# Substitutions in a minibinder against a fish dUTPase

The starting design is a 69-residue minibinder with no well-defined position on its target, the deoxyuridine 5'-triphosphate nucleotidohydrolase of Paramormyrops kingsleyae. All structures and binding effects here come from calculation, and none from experiment.

Target: MQIRRHGRGYLFKCAKLPNRGTAGSAGLDLYCVEAAVLLPHIVTKFFTDIGVQCPLGHYGHVCPRSSLALKGVIILAGVIDSDYQGSTQVVLENTSDELATVEKHDRIAQLLVKPVHMGTVIEVPRPQQITQRGEGGFGSTDVSGAKVWV

Starting design: GDDDDDDDFELRFPPAELGIDEDEDSAEEILRKLLKAAKSGKLSSNATIKFRNNKKEFKLFKKLAKELA

Predicted starting complex, target first:
């Protein structure tokens, strides 16, 4: 994957490049470029001033960090398509009744680059292959060879 | 011309209905009024308090956020 600074004018210098916290980290830390107070039940959009170029057949998933999630701060959006060439933004909501704060260059999300199936969508009237689970939800029935037709 | 403003913070909210006087109210009074409005559902979901390069006022709001929690 390729990462670039994606700002215009003289303000783009605030960007901090995504990095892994450890060699085994699943995601790359995303950093905000401005501080904010997160009011209860309010949605806040954060700029990172970076762009991400995902490899073909992959997408970027902007995922929560556990430290913010424990404060009741959730991520509302963040799929980065492989053909997207804009700046990465992070949308947070404070779902708690308490104030939260974000400092400049805080880690506000993590980016995972994941493979994705790009197959053509087709409509079928029923599953093309019958599995042992079938329509069984929680716990399958006995596997004595009988199938339930519905 | 354009200024490269070093604005201390950005506030976006419906000011008049909240009884906020940006000239007379202290930072604490503003934050208390915003918090009360947010908890009662009177703020729009897009209300924002953002700070750019503002160490002094951000530290004040951060301290107040802990005290008001």
């Amino acid at each position: 994957m390729q990462i670039r600074r994606h700002g215009r004018g003289y303000l783009f210098k605030c960007a901090k490049l995504p990095n892994r916290g450890t060699a085994g980290s699943a995601g790359l830390d995303l950093y905000c470029v401005e501080a904010a107070v997160l009011l209860p039940h309010i949605v806040t959009k954060f700029f990172t001033d970076i762009g991400v170029q995902c490899p073909l057949g992959h997408y970027g998933h902007v995922c929560p960090r556990s430290s913010l999630a424990l404060k009741g701060v959730i991520i509302l959006a963040g799929v980065i398509d492989s053909d997207y060439q804009g700046s990465t933004q992070v949308v947070l909501e404070n779902t708690s009744d308490e104030l939260a704060t974000v400092e400049k260059h805080d880690r506000i999300a993590q980016l995972l680059v994941k493979p994705v199936h790009m197959g053509t969508v087709i409509e079928v009237p029923r599953p093309q292959q019958i599995t042992q689970r079938g329509e069984g939800g929680f716990g399958s029935t006995d596997v004595s060879g009988a199938k339930v037709w519905v | 011309g354009d200024d490269d403003d070093d604005d201390d913070f950005e506030l976006r909210f419906p000011p008049a209905e909240l009884g906020i006087d940006e000239d007379e109210d202290s930072a604490e009074e503003i934050l208390r009024k915003l918090l009360k409005a947010a908890k009662s559902g009177k703020l729009s979901s897009n209300a924002t308090i953002k700070f750019r390069n503002n160490k002094k006022e951000f530290k004040l709001f951060k301290k107040l956020a802990k005290e008001l929690a």

Residues belong to the binder unless labelled as the target's.

## S45K/A69N

S45 and A69 are loop residues, with no pose yet to define their contacts. What S45K/A69N produces is much tighter predicted binding, and it becomes the best design so far.

K45 makes a backbone hydrogen bond with target V43 and a salt bridge with target E93. N69 lies against target E98 and L99, hydrogen bonding to the latter's backbone. Either or both may anchor the binder.

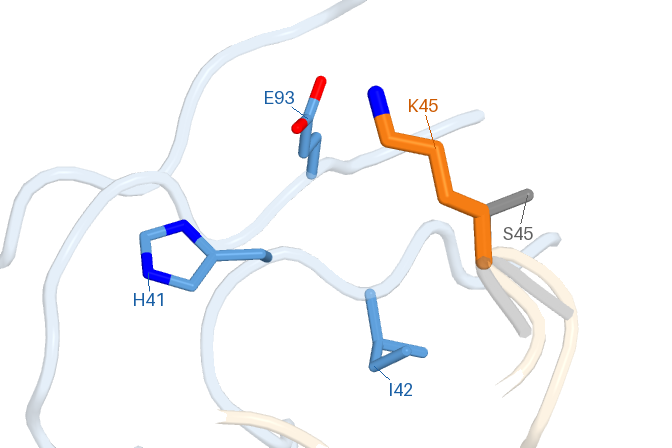
S45K near target H41, I42 and E93, with the old side chain gray, the new one orange and target residues blue. The close-ups each come from a single predicted structure, whose polar contacts are dashed; the description keeps to bonds found in a majority of the models.

## A38L/F51I

A38, in the first helix, rests on target P40. F51, in the second strand, pairs backbones with target A35 and covers target A35, A36 and V37. Relative to the best design so far, this mutant is predicted to be a far poorer binder.

No reliable pose remains. Leucine may crowd the proline, or isoleucine may fail to replace the broad ring.

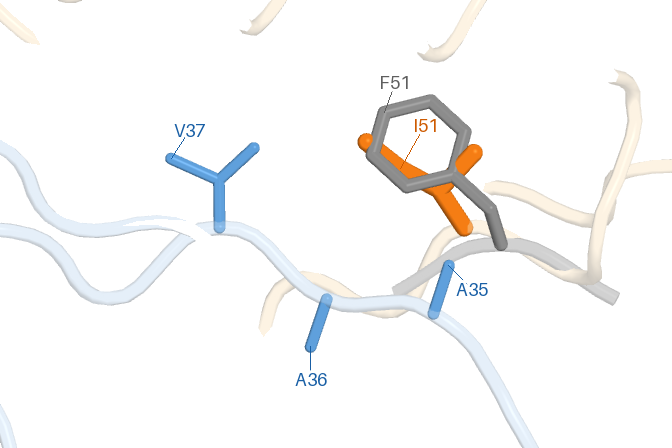
F51I beside target A35, A36 and V37.

## L34M/K50R

Helical L34 touches target L39, and K50, in the second strand, hydrogen bonds to the backbone of target K45. What L34M/K50R does, basically, is reduce predicted binding.

Both contacts survive, and R50 even adds a salt bridge to target E34, so the contacts do not explain the decline.

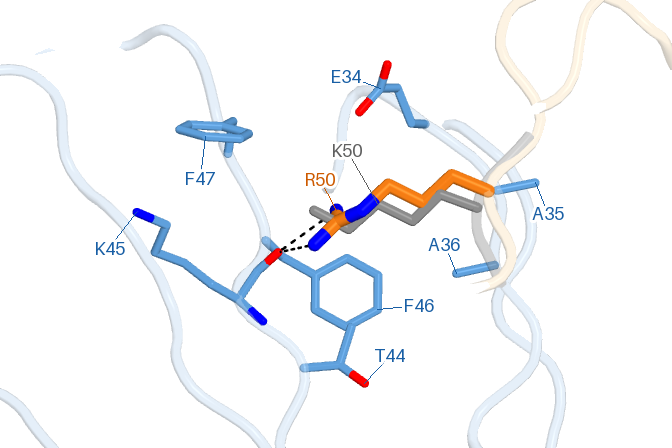
K50R among target E34, T44, K45 and their neighbours.

## A47W/I49W/N54H

Loop residue A47 grazes target I42 and V43. Strand residue I49 pairs backbones with target V37 and contacts target V37 and L39, while loop residue N54 hydrogen bonds with target E103 and K104. The variant shows sharply reduced binding in the model.

Its placement becomes uncertain. The tryptophans may be too bulky here, though losing the asparagine could also matter.

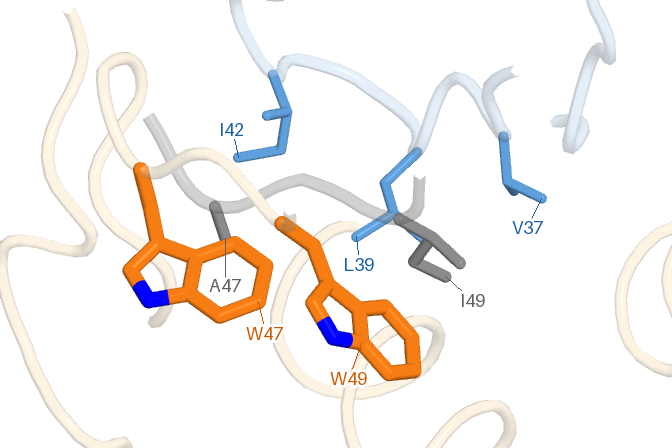
I49W and A47W near target V37, L39 and I42.

## L35Y/A38L/K50W

Helical L35 touches target P40 and L99, A38 shares that proline, and K50 reaches the target K45 backbone. With L35Y/A38L/K50W, the modelled hold on the target loosens greatly.

There is no dependable pose, as with the earlier A38L mutant. Crowding is plausible, but all three side chains grow, so none can be singled out.

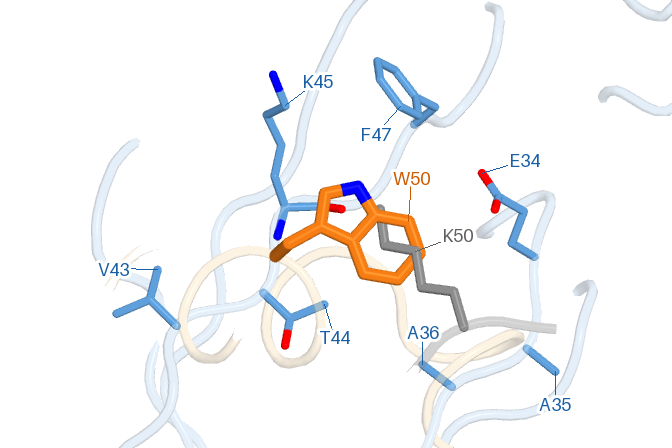
K50W, superimposed on the earlier design's pose, near target E34, T44 and K45.

## F51H/N54G

F51 covers the target's A35 to V37 strand, and N54 bonds to target E103 and K104. What this pair produces is much weaker predicted binding.

H51 keeps the backbone bond but loses the packing, and G54 has no lasting contact. New contacts elsewhere, including a K50 salt bridge to target E34, fail to compensate. Histidine is probably a poor match for this nonpolar patch.

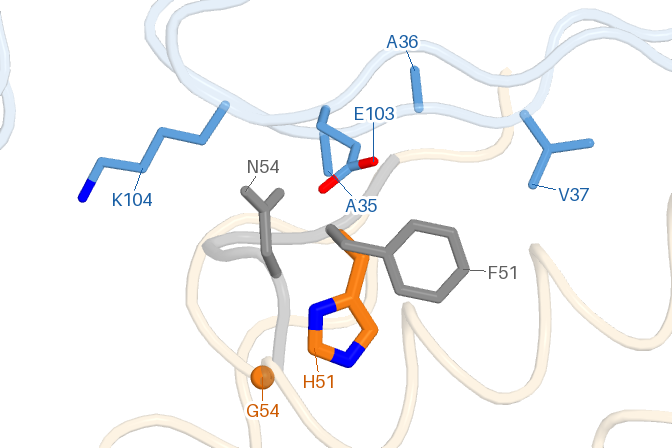
F51H and N54G with target A35 to V37, E103 and K104.

## L35F/I49V/N53D

L35 meets target P40 and L99, I49 pairs with target V37, and loop residue N53 brushes target A35 and K104. Against the best design so far, these substitutions make a poorer binder, by prediction.

F35 additionally reaches target E98, but V49 only skims target L39, and I49's backbone bond is gone, as are those of K50 and F51. The strand seems to peel away, perhaps because D53 brings negative charge to an acidic region.

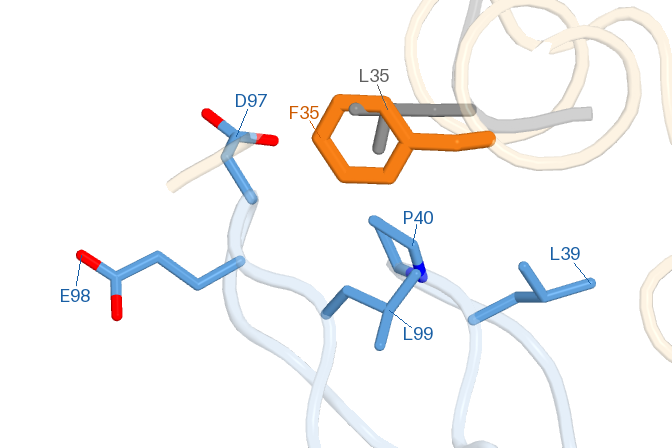
L35F beside target P40, E98 and L99.

## D23K/L35F/S44P

Loop residue D23 has no persistent target contact, L35 sits on target P40 and L99, and loop residue S44 grazes target I42. What this mutant does is boost predicted binding, so it is carried forward as the best design so far.

F35 again extends to target E98, this time with the strand pairing intact, and K50 gains a salt bridge to target E34. K23 stays clear of the target, and P44 only brushes target I42. The wider ring may help, as may a stiffer loop or lower negative charge.

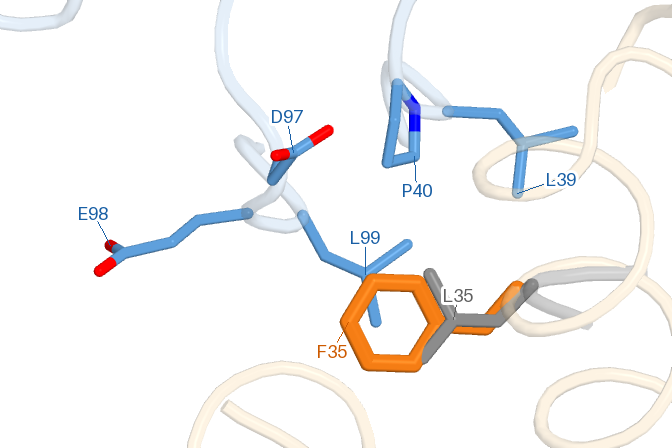
L35F with target L39, P40, D97, E98 and L99.

## L18Y/N46D/I49V

In the loops, L18 makes no regular contact and N46 skims target V43, while I49 lies on target V37 and L39. The variant shows essentially unchanged computed binding and is not kept.

Y18 and D46 contribute little contact. V49 now preserves both pairing and packing, so valine alone probably does not explain the earlier peeling.

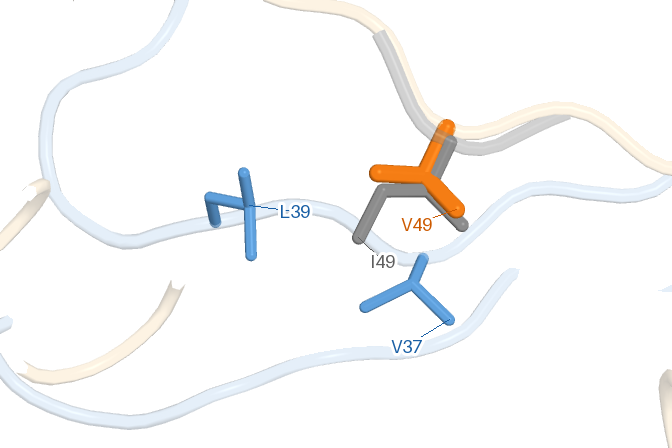
I49V against target V37 and L39.

## K39R/K50L/L68F

Helical K39 touches target P40 and D97, K50 engages target E34 and K45, and L68, in the second helix, meets target L99. With these substitutions, the predicted hold loosens considerably.

R39 trades packing for a hydrogen bond to the target D97 backbone, and F68 still meets target L99. L50 can form neither of lysine's polar bonds, a likely cost.

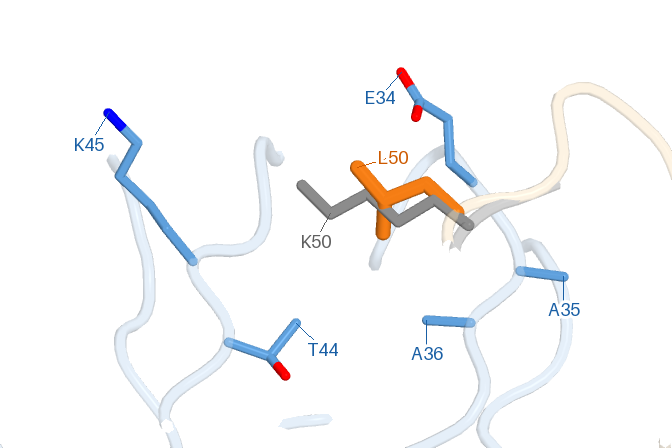
K50L near target E34, T44 and K45.

## K50D/F58Y/N69Y

K50 bridges to target E34, and N69 bonds to the target L99 backbone. F58, in the second helix, nestles among target A35, T101, V102 and E103. What K50D/F58Y/N69Y produces is far weaker modelled binding.

The binder has no settled position. Aspartate would be expected to repel target E34, although either tyrosine might also fit badly.

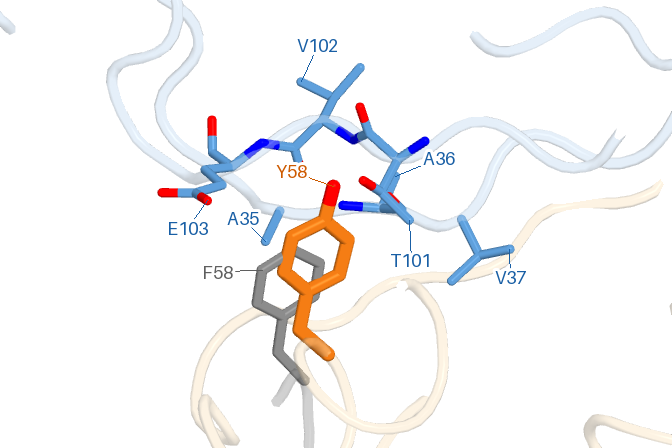
F58Y, overlaid on the earlier design's pose, with target A35 and T101 to E103.

## K45Y/F51L

K45 bonds to target V43 and E93, and F51 spans target A35 to V37. Compared with the best design so far, this is computed to be a much poorer binder.

Y45 keeps the backbone bond and leans on target V43, but gives up the salt bridge. L51 loses target A36 and its backbone bond, and K50's salt bridge also disappears. Both charge pairing and strand fit probably suffer.

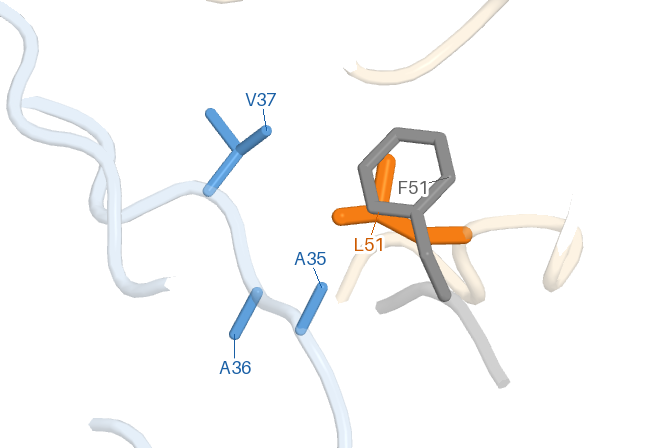
F51L over target A35, A36 and V37.

## P15A/N53G/N69A

Among these loop residues, P15 stays off the target, N53 brushes target A35 and K104, and N69 contacts target E98 and L99. What the combination does is cut predicted binding severely.

Restoring alanine at 69 leaves the pose undefined, as at the start. That suggests the asparagine is an anchor, though the other substitutions could loosen the fold.

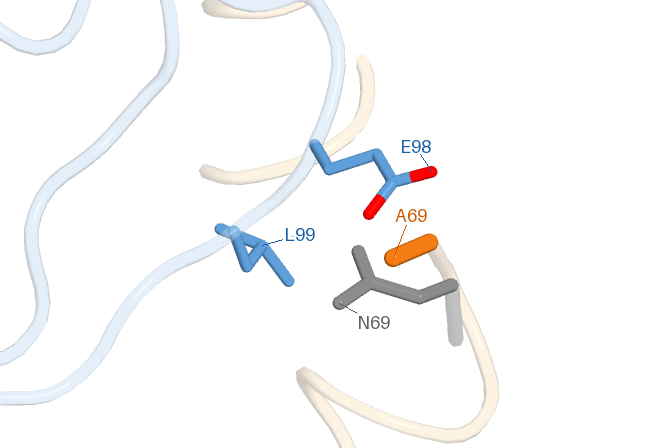
N69A, placed on the earlier design's pose, beside target E98 and L99.

## D2P/A38S

D2 lies in a loop without stable target contact, and A38 rests on target P40. The D2P/A38S variant shows about the same predicted binding and is set aside.

P2 remains uninvolved, while S38 still touches the proline. Serine is apparently small enough to fit.

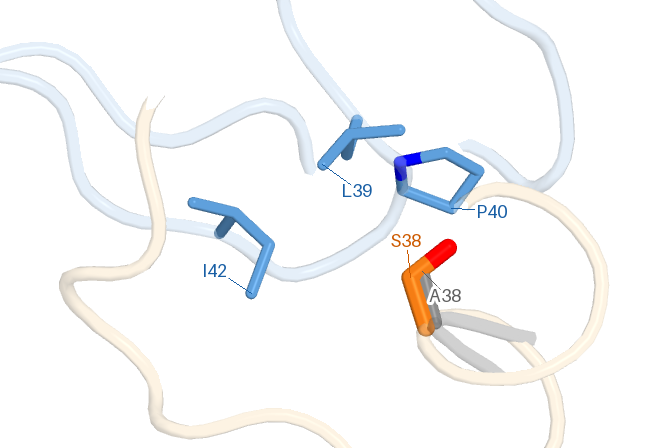
A38S near target L39, P40 and I42.

## L34I/F35A/F51A

L34 touches target L39, F35 spans target P40, E98 and L99, and F51 covers target A35 to V37. With this mutant, the computed hold slackens drastically.

I34 and A51 hardly reach the target, and the binder's A35 retains only target L99. Neighbouring contacts rearrange, but removing both rings probably strips away too much nonpolar surface.

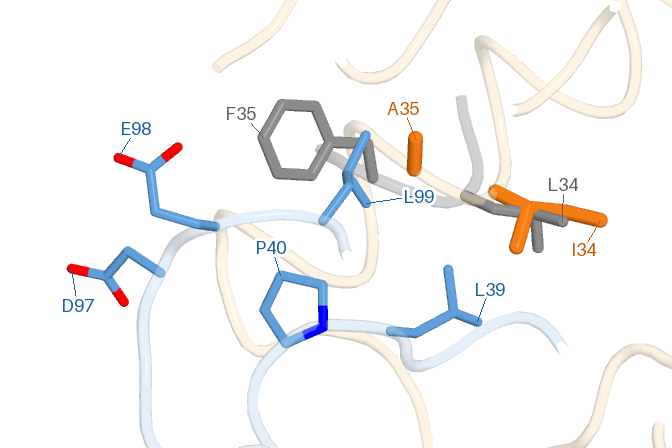
F35A and L34I facing target L39, P40 and L99.

## A38T/P44F

A38 sits on target P40, and P44 grazes target I42. What A38T/P44F produces is weaker predicted binding.

The new residues keep those contacts, but K39 loses target P40 and D97. Branched threonine may nudge the helix, or losing proline may relax the loop.

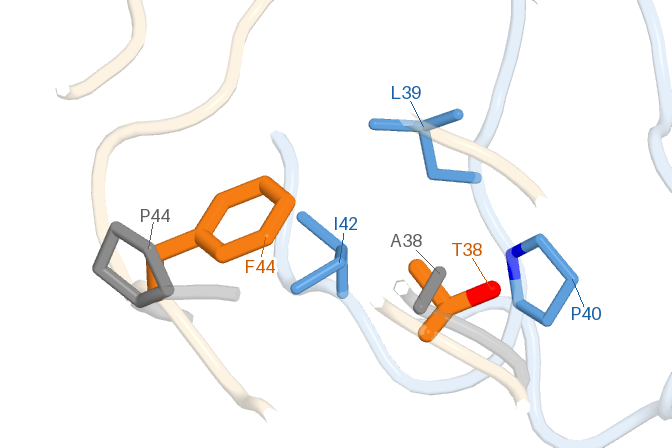
A38T and P44F near target L39, P40 and I42.

## F35K/A47V/N69V

F35 lies across target P40, E98 and L99, A47 skims target L39 and I42, and N69 bonds to target L99. Relative to the best design so far, this is expected to be a far poorer binder.

No convincing pose emerges. Lysine would put a charge against proline and leucine, and valine lacks asparagine's hydrogen-bonding amide, so either could be responsible.

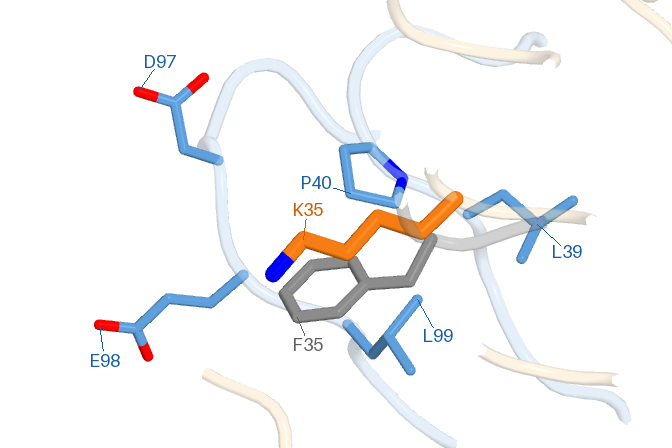
F35K near target P40, E98 and L99.

## What this target wants

The best design overall carries D23K/L35F/S44P/S45K/A69N. It has a well-defined modelled interface and is predicted to bind far better than the start.

Final design: GDDDDDDDFELRFPPAELGIDEKEDSAEEILRKLFKAAKSGKLPKNATIKFRNNKKEFKLFKKLAKELN

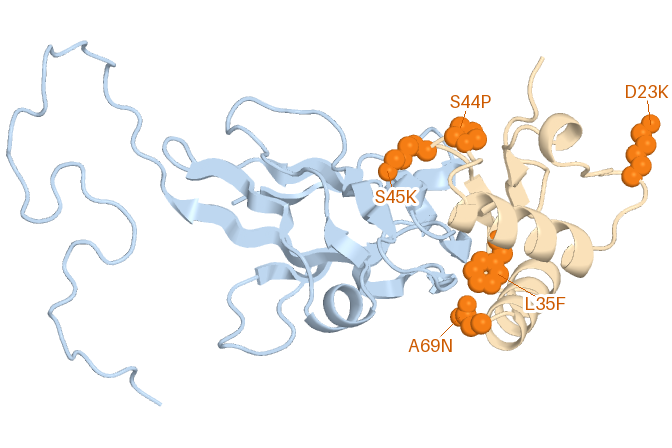
The final complex, with the target pale blue, the binder pale orange and side chains that differ from the start as orange spheres.

Most substitutions come in groups, so individual preferences are inferences. The predictions favor a strand paired with target A35 and V37, with isoleucine or possibly valine at 49 and phenylalanine at 51. Every mutant replacing F51 fares much worse.

They also favor nonpolar helix faces: L31, L34 and F35 around target L39, P40 and L99, alanine or serine at 38, F58 beside target T101 to E103, F61 on target V37, and A65 and L68 on target L99.

Around these, the models prefer lysines at 45, 50 and 62, opposite target E93, E34 and E103, and asparagines at 54 and 69 for hydrogen bonds to the target backbone. They argue against bulk at 38, 47 and 49, against giving up the rings at 35 and 51, and against replacing K50 or N69.